# Residue replacements in a minibinder for a Magnetospirillum FeS cluster biogenesis domain-containing protein

Target sequence: MLTITDKAVSVLSSLCAEQAASLRISVNAGSCSGIQYDMSLEDEPADNDEVLTFGALKVLVDPPSTMWLTGVKVDYVDEGEGAGFKFENPAQAKKCACTGKCG

Starting binder, 83 residues: SKFVSPKEFKKFMKKVMKLMKETKKVMRKHRSKKYQYISFYYLFFLMMKRMYRKGKKMKKKIFRKGKRYYRIEKRRVRRLKNQ

This is the structural model for those sequences.
């Protein structure tokens, strides 16, 4: 299942609280370049969304993205001018979304 | 007043939305097999864009942060585009 570090939860929940919003995390797995993660802000869950709770943070996941988020870890990093969120999946680090392209 | 004029907010948001498009391109181009990175500044701009779309007033405190973050992210995007 998706893991979000306490530091990442704190930062994300602060952003969402400004708008009384929920965070959507989605995955585009159809690219030959590999898996693409995306984040956005939403007012309310869609009918079929899975809702995950991390402290005060609500995370919405569309059904196609659910399987691709298993084992993903989201951490907040702040290195120089590069503050942001690192999405990492050790179990899938050597896999491609495209068949037969992993080295 | 504690709020930024709507005219000043609109002017800045035009710049922000342009930068957000460039940020998204760079994030897609520069992801690695080990992990993918999403800029905190991009998410902050999503929050500002949401406030703008809803017609909400922008507090000066948040606007000052937005301007600082814009300069940082624009520099980062410029650097990454040159790689």
């Amino acid at each position: 299942m998706l893991t979000i570090t306490d530091k990442a939860v704190s930062v994300l929940s602060s952003l969402c609280a400004e708008q009384a919003a929920s965070l959507r995390i989605s995955v585009n797995a159809g690219s030959c370049s590999g898996i693409q993660y995306d984040m956005s802000l939403e007012d309310e869950p869609a009918d079929n969304d899975e809702v995950l709770t991390f402290g005060a943070l609500k995370v919405l996941v569309d059904p196609p993205s659910t399987m691709w988020l298993t084992g993903v870890k989201v951490d907040y990093v702040d290195e120089g001018e590069g503050a942001g969120f690192k999405f990492e999946n050790p179990a899938q680090a050597k896999k491609c979304a495209c068949t037969g392209k992993c080295g | 007043s504690k709020f930024v004029s709507p005219k000043e907010f609109k002017k800045f948001m035009k710049k922000v939305m342009k930068l957000m498009k460039e940020t998204k391109k760079v994030m897609r181009k520069h992801r690695s097999k080990k992990y993918q990175y999403i800029s905190f500044y991009y998410l902050f701009f999503l929050m500002m864009k949401r406030m703008y779309r809803k017609g909400k007033k922008m507090k000066k405190k948040i606007f000052r942060k937005g301007k600082r973050y814009y300069r940082i992210e624009k520099r980062r995007v410029r650097r990454l585009k040159n790689q």

The binder lays a short strand along target F85 and F87, pairing backbone to backbone. Its second helix covers a hydrophobic patch around target V11, L15, M39 and F85, while basic side chains reach target D38, D43 and E81. Both chains have a Q36 and a Y37, so target residues are marked as such throughout, and all others belong to the binder.

Every structure and outcome here is computed rather than measured. Each design is made from, and compared with, the best so far, called the incumbent.

## Y37→V

Does Y37→V damage the interface? No, predicted binding holds.

Tyrosine rests against target V77, A83 and G84 and hydrogen-bonds to the target backbone from G82 to G84. Valine gives up those bonds and touches target G84 and K86, which suggests the bonds are dispensable here. The starting design remains the incumbent.

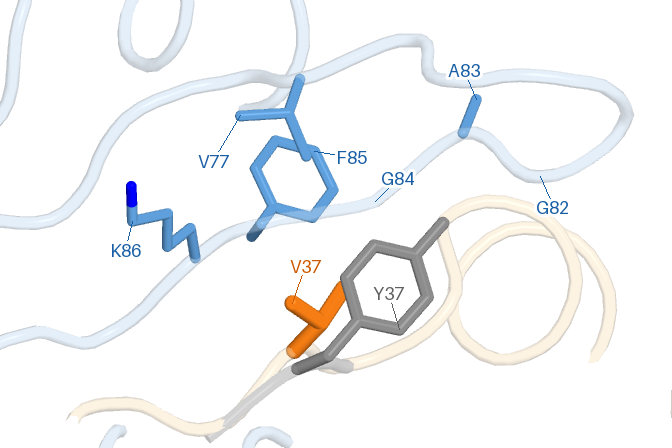
Y37→V near target V77, G84 and K86, with the old side chain gray, the new one orange and target residues blue. Each close-up shows one of several predicted models, with close polar atoms joined by dashes; some don't hold up in repeat predictions, and the text doesn't count them.

## F40→Y/I72→L

Does F40→Y/I72→L make this binder stickier? No, it is predicted to be about equally sticky.

Tyrosine keeps phenylalanine's contacts with target V11, L15, A83 and F85, as a similar ring might. I72 only grazes target E81, and leucine finds no lasting partner. Neither replacement is kept.

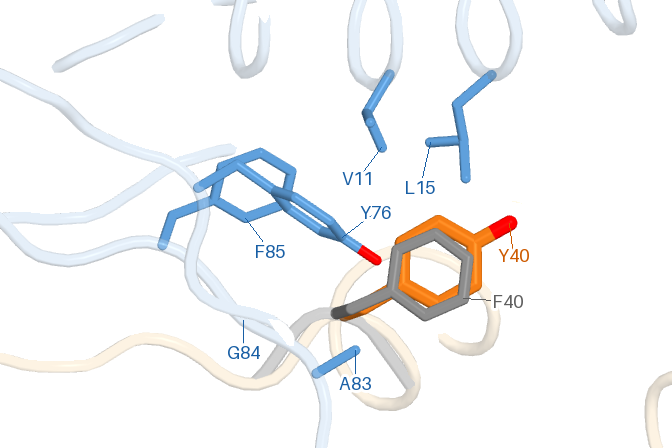
F40→Y beside target V11, L15, A83 and F85.

## Q36→N/F40→Y

Is the Q36→N/F40→Y variant a stronger binder? No, it is expected to bind about as well.

The shorter asparagine loses contact with target Q36 and a hydrogen bond to the backbone of target Y37. Main-chain pairing with target F87 survives, as does the ring packing at position 40, which may be enough. The incumbent stays.

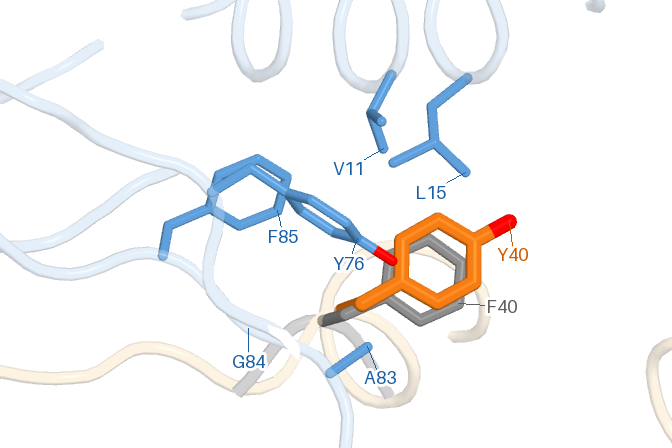
F40→Y with target V11, L15, Y76 and F85.

## L43→M/K67→L

What is L43→M/K67→L likely to do to binding? Enhance it, according to the prediction.

Flexible methionine keeps leucine's contacts with target M39 and F85 but leaves target L15, which F44 now meets. Y37 also gains packing and a hydrogen bond at target E81, while R28 leaves target Q36. Position 67 has no lasting target contact before or after. The helix may sit more comfortably, but neither replacement can be credited alone. Both carry forward in the new incumbent.

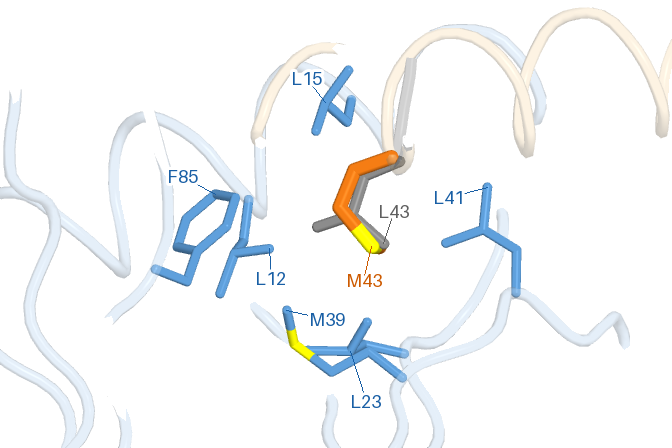
L43→M among target L15, M39, L41 and F85.

## F40→L/Y41→F

Would the F40→L/Y41→F variant bind less well than the incumbent? Yes, less well in the prediction.

Leucine keeps touching target Y76, A83 and F85 but falls short of target V11 and L15. Position 41 loses its hydroxyl and its contact with target A83. Either loss could matter, and both replacements are dropped.

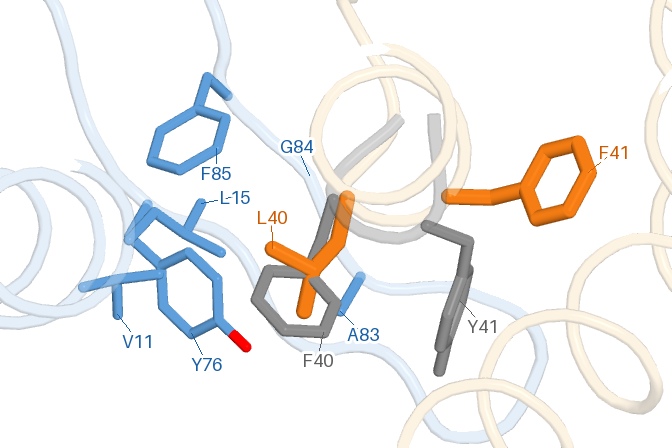
F40→L/Y41→F near target V11, L15, A83 and F85.

## F40→Y

Would F40→Y be a step backward? No, the prediction is more like standing still.

Either ring contacts target V11, L15, Y76, A83 and F85. A salt bridge from K24 to target D38 also appears, without a clear benefit. The site seems to accept the hydroxyl without rewarding it, and F40 stays.

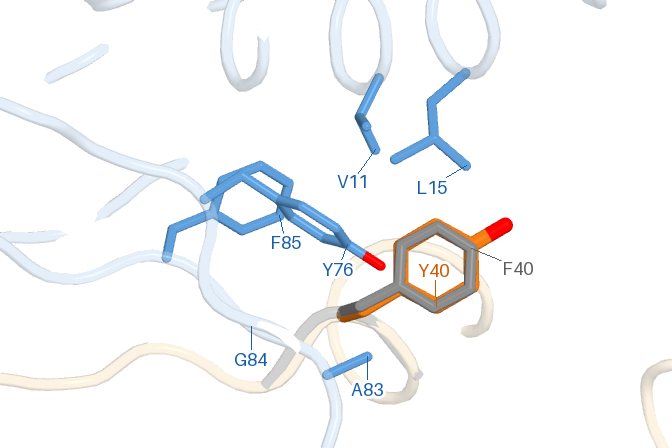
F40→Y against target V11, L15, Y76 and F85.

## F40→Y/K59→S

Does F40→Y/K59→S harm the interface? No, binding is expected to hold.

Tyrosine again preserves the ring's contacts, although Y41 slips off target A83. Loop position 59 makes no lasting target contact as lysine or serine, which may be why its charge can go. The incumbent is unchanged.

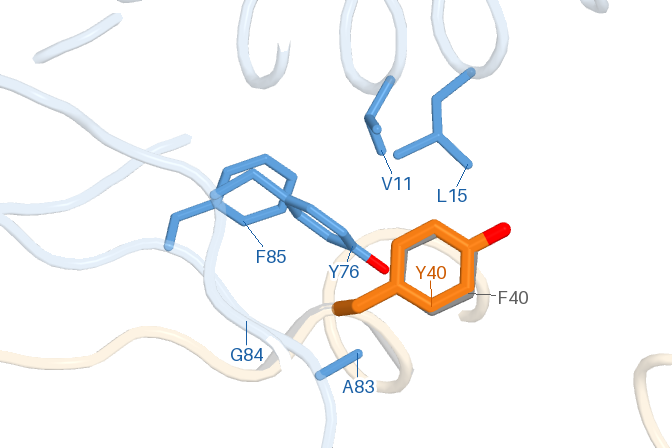
F40→Y alongside target L15, Y76, A83 and F85.

## Q36→M/R50→L

Does Q36→M/R50→L make the binder stickier? No, it is modelled as about equally sticky.

Methionine keeps the packing at position 36, but loses glutamine's hydrogen bonds to the backbone of target I35 and Y37. Of R50's partners, leucine retains only target Q19, giving up a salt bridge to target D43 and a hydrogen bond to target L41. New packing by L46 on target L41 and K54 on target D43 may compensate. Neither replacement is adopted.

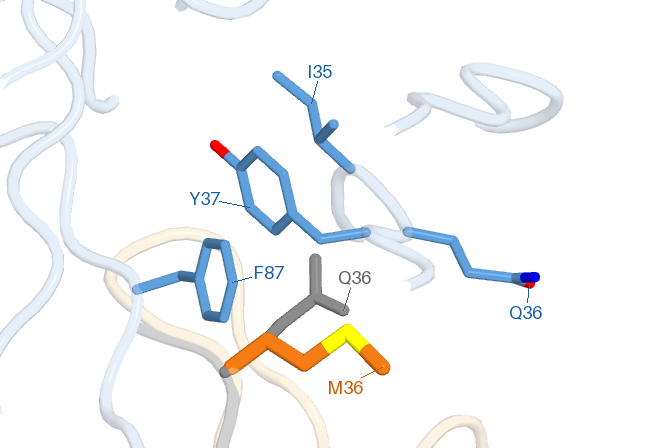
Q36→M beside target I35, Q36, Y37 and F87.

## F40→L/K59→M

Is the F40→L/K59→M variant a stronger binder? No, it is predicted to be weaker.

Leucine loses the ring's contacts with target V11, L15 and Y76, and F44 also leaves target L15. Position 59 still has no lasting partner. Poorer coverage of the hydrophobic patch is the likelier cause, although F40→L is not tested alone. The incumbent stays.

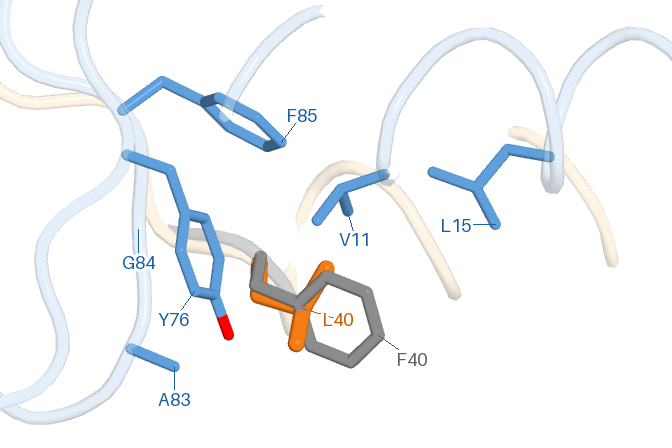
F40→L with target V11, L15, Y76 and F85.

## Y35→F/I38→S

What is Y35→F/I38→S likely to do to binding? Diminish it greatly, by the prediction.

Phenylalanine keeps tyrosine's contacts with target K86 and E88. Serine preserves backbone pairing with target F85 but loses isoleucine's packing against target D38, M39 and F87. A small polar group probably leaves this largely hydrophobic spot underfilled, though the paired change prevents firm blame. Both are discarded.

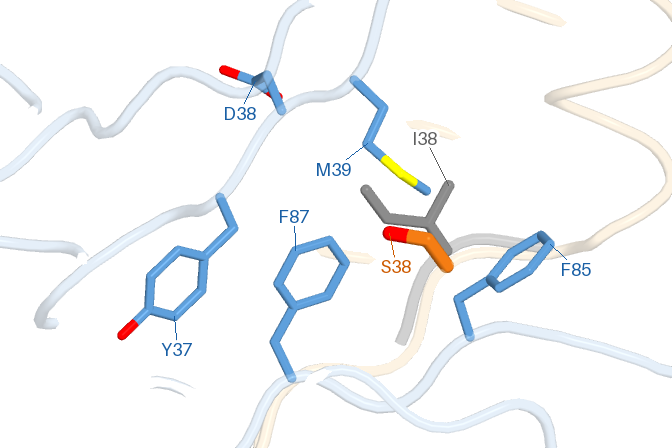
I38→S among target D38, M39, F85 and F87.

## I38→V/M43→F

Would the I38→V/M43→F variant bind less well than the incumbent? Yes, its computed binding is weaker.

The shorter valine loses target D38. Phenylalanine adds target L12, L15, L23 and L41 to methionine's partners, but Y41, M47 and R50 each lose a contact. The ring may displace the helix, or valine may leave a gap. Neither is kept.

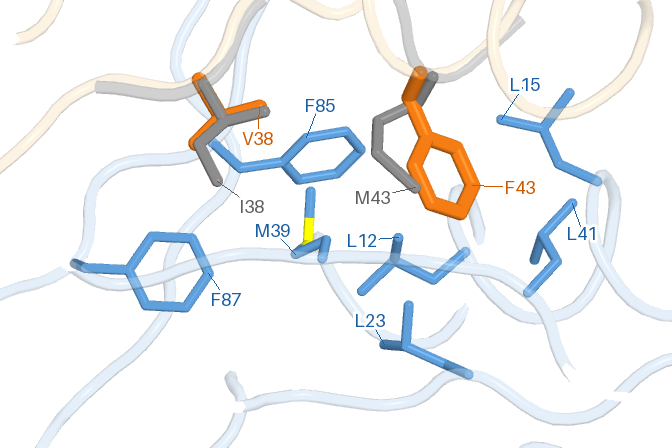
I38→V/M43→F near target L15, L23, M39, F85 and F87.

## Y35→R

Would Y35→R set this binder back? No, predicted binding stays about where it is.

Arginine loses tyrosine's contact with target E88 and stays against target K86, bringing like charges together. Elsewhere Y37 lets go of target E81 while R79 forms a salt bridge with it, perhaps offsetting the cost. Y35 stays.

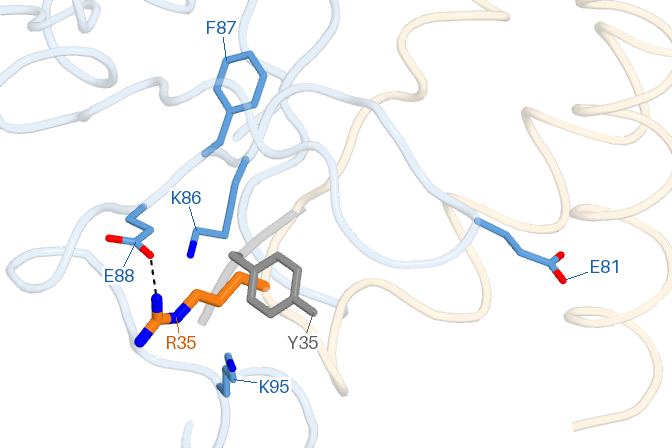
Y35→R near target E81, K86 and E88.

## S39→F/M43→W

Does S39→F/M43→W damage the interface? Yes, predicted binding suffers badly.

Position 39 only brushes target A83 and G84 in either form. Tryptophan reaches beyond methionine's partners to target L12, L15, L23, S40 and L41, while Y37 loses hydrogen bonds to the backbone of target E81 and A83. Added bulk at either position may strain the fit, so touching more of the target need not help. The incumbent stands.

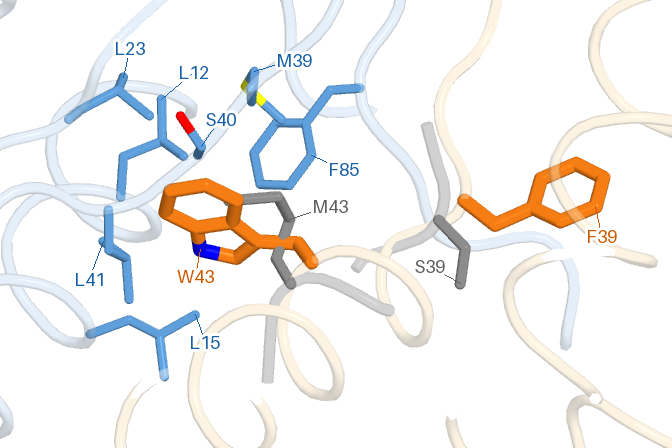
S39→F/M43→W with target L12, L15, L23, M39 and F85.

## Y41→F

Does Y41→F make this binder stickier? No, it is predicted to be less sticky.

Removing only the hydroxyl ends the contact with target A83. Q36 also loses its hydrogen bond to target I35, and Y37 leaves target E81. Y41 has no hydrogen bond of its own to the target, so the contacts do not fully explain the hydroxyl's value. The replacement is dropped.

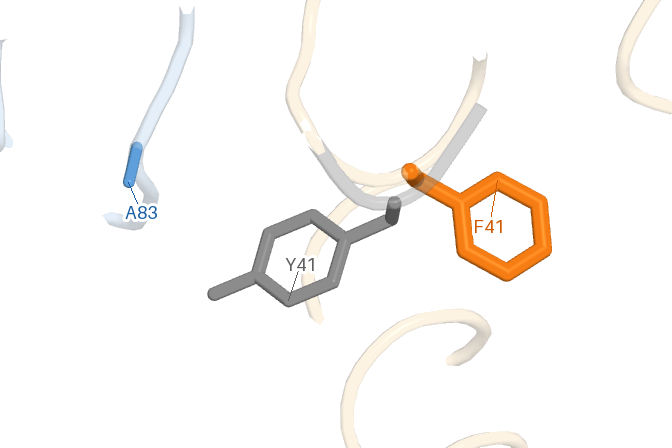
Y41→F beside target A83.

## K54→Q

Is the K54→Q variant a stronger binder? No, it is computed to bind about as well.

Neutral glutamine gives up the salt bridge to target D43 and only skims that residue and target Q19. R50 also pairs with target D43, which may make the lysine redundant. The incumbent keeps K54.

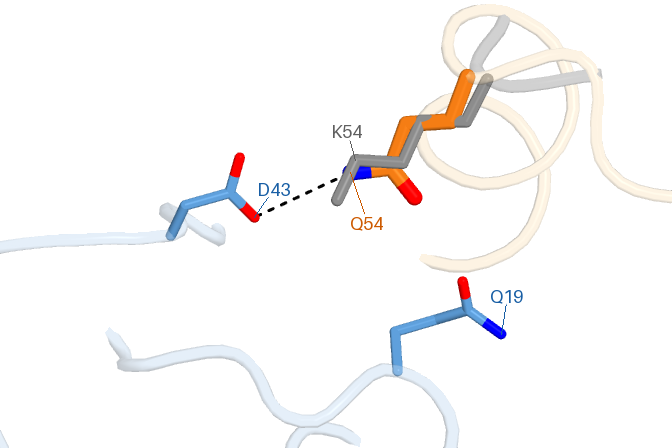
K54→Q near target Q19 and D43.

## Y41→Q

What is Y41→Q likely to do to binding? It is predicted to enhance it.

Tyrosine leans on target A83, whereas glutamine only grazes target E81, G82 and A83. Elsewhere K24 gains a salt bridge to target D38, M47 meets target Q19, and Y37 trades target E81 for target E79. Since phenylalanine does worse here, a flexible polar side chain may suit the edge of this target loop, with the benefit arising indirectly. This design becomes the incumbent.

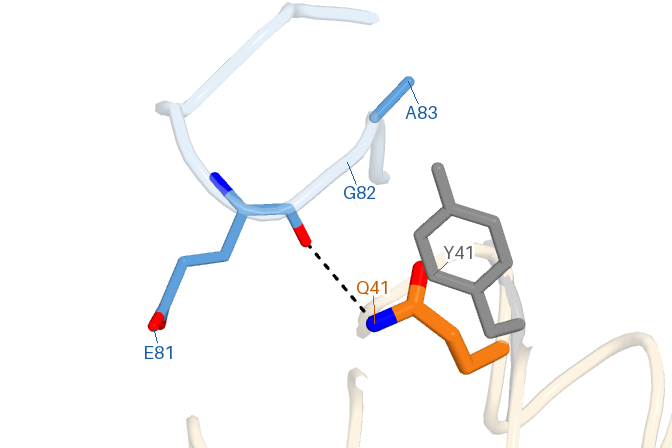
Y41→Q beside target E81, G82 and A83.

## Q36→F/Y37→T

Would the Q36→F/Y37→T variant bind less well than the incumbent? Yes, far less well in the prediction.

Phenylalanine adds packing against target Q36 and F87 but cannot make glutamine's hydrogen bonds to target I35 and Y37. Threonine touches only target G84, losing target V77 and E79 and the bonds to the target backbone. Earlier designs tolerate changes at each position separately, so losing both sets of bonds may be the trouble, though these particular side chains could also fit poorly. Neither is kept.

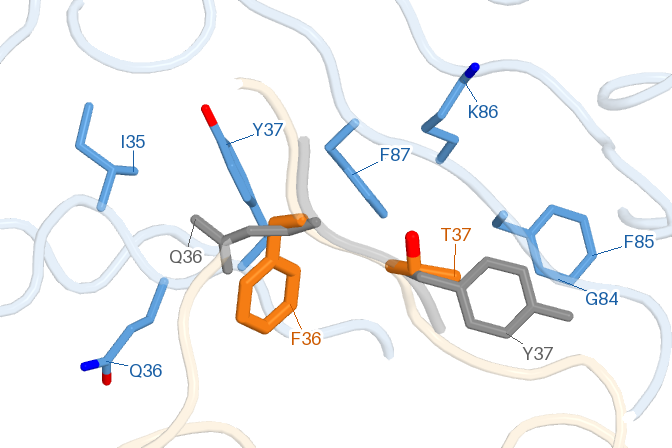
Q36→F/Y37→T with target I35, Q36, Y37, G84 and F87.

## R31→D/Y37→G

Would R31→D/Y37→G be a step backward? Yes, predicted binding worsens sharply.

Aspartate loses arginine's hydrogen bonds to target S33 and its contact with target G34. Glycine gives up all of tyrosine's contacts and merely brushes target F85, while neighboring Y35 and Q36 lose contacts too. Unlike the valine tolerated earlier, glycine may loosen the strand, but its effect cannot be separated from that of R31→D. The incumbent stays.

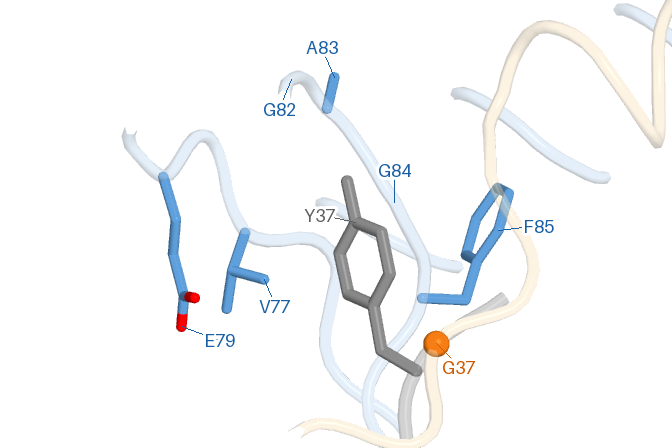
Y37→G near target V77, E79, A83, G84 and F85.

## L43→M/K67→L/Y41→Q

The best design overall carries these three replacements and is predicted to bind far better than the start, with a confidently modelled interface.

Final sequence: SKFVSPKEFKKFMKKVMKLMKETKKVMRKHRSKKYQYISFQYMFFLMMKRMYRKGKKMKKKIFRKGLRYYRIEKRRVRRLKNQ

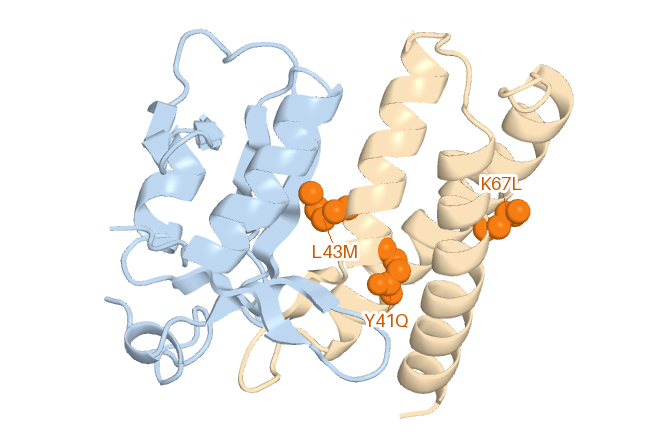
The whole final complex, with the target pale blue, the binder pale orange and side chains that differ from the start as orange spheres.

## What this target wants from a binder

The predictions favor backbone pairing from binder positions 36, 38 and 40 to target F87, F85 and A83, supported by well-sized hydrophobic side chains. That means isoleucine at 38, phenylalanine or tyrosine at 40 to reach target V11 and L15, and methionine at 43 against target M39 and F85. Designs that shrink 38, put leucine at 40 or put an aromatic ring at 43 all fare worse. These preferences come largely from paired replacements, and methionine's gain is shared with K67→L.

Single replacements make position 41 the clearest case: the predictions favor glutamine over tyrosine, and tyrosine over phenylalanine, suggesting that it should stay polar.

Around this core, predicted binding tolerates arginine at 35 and the loss of either salt bridge to target D43. Positions 36 and 37 each accept some change, but the predictions favor keeping the hydrogen-bonding side chains of R31, Q36 and Y37 over giving up Y37 together with either of the others.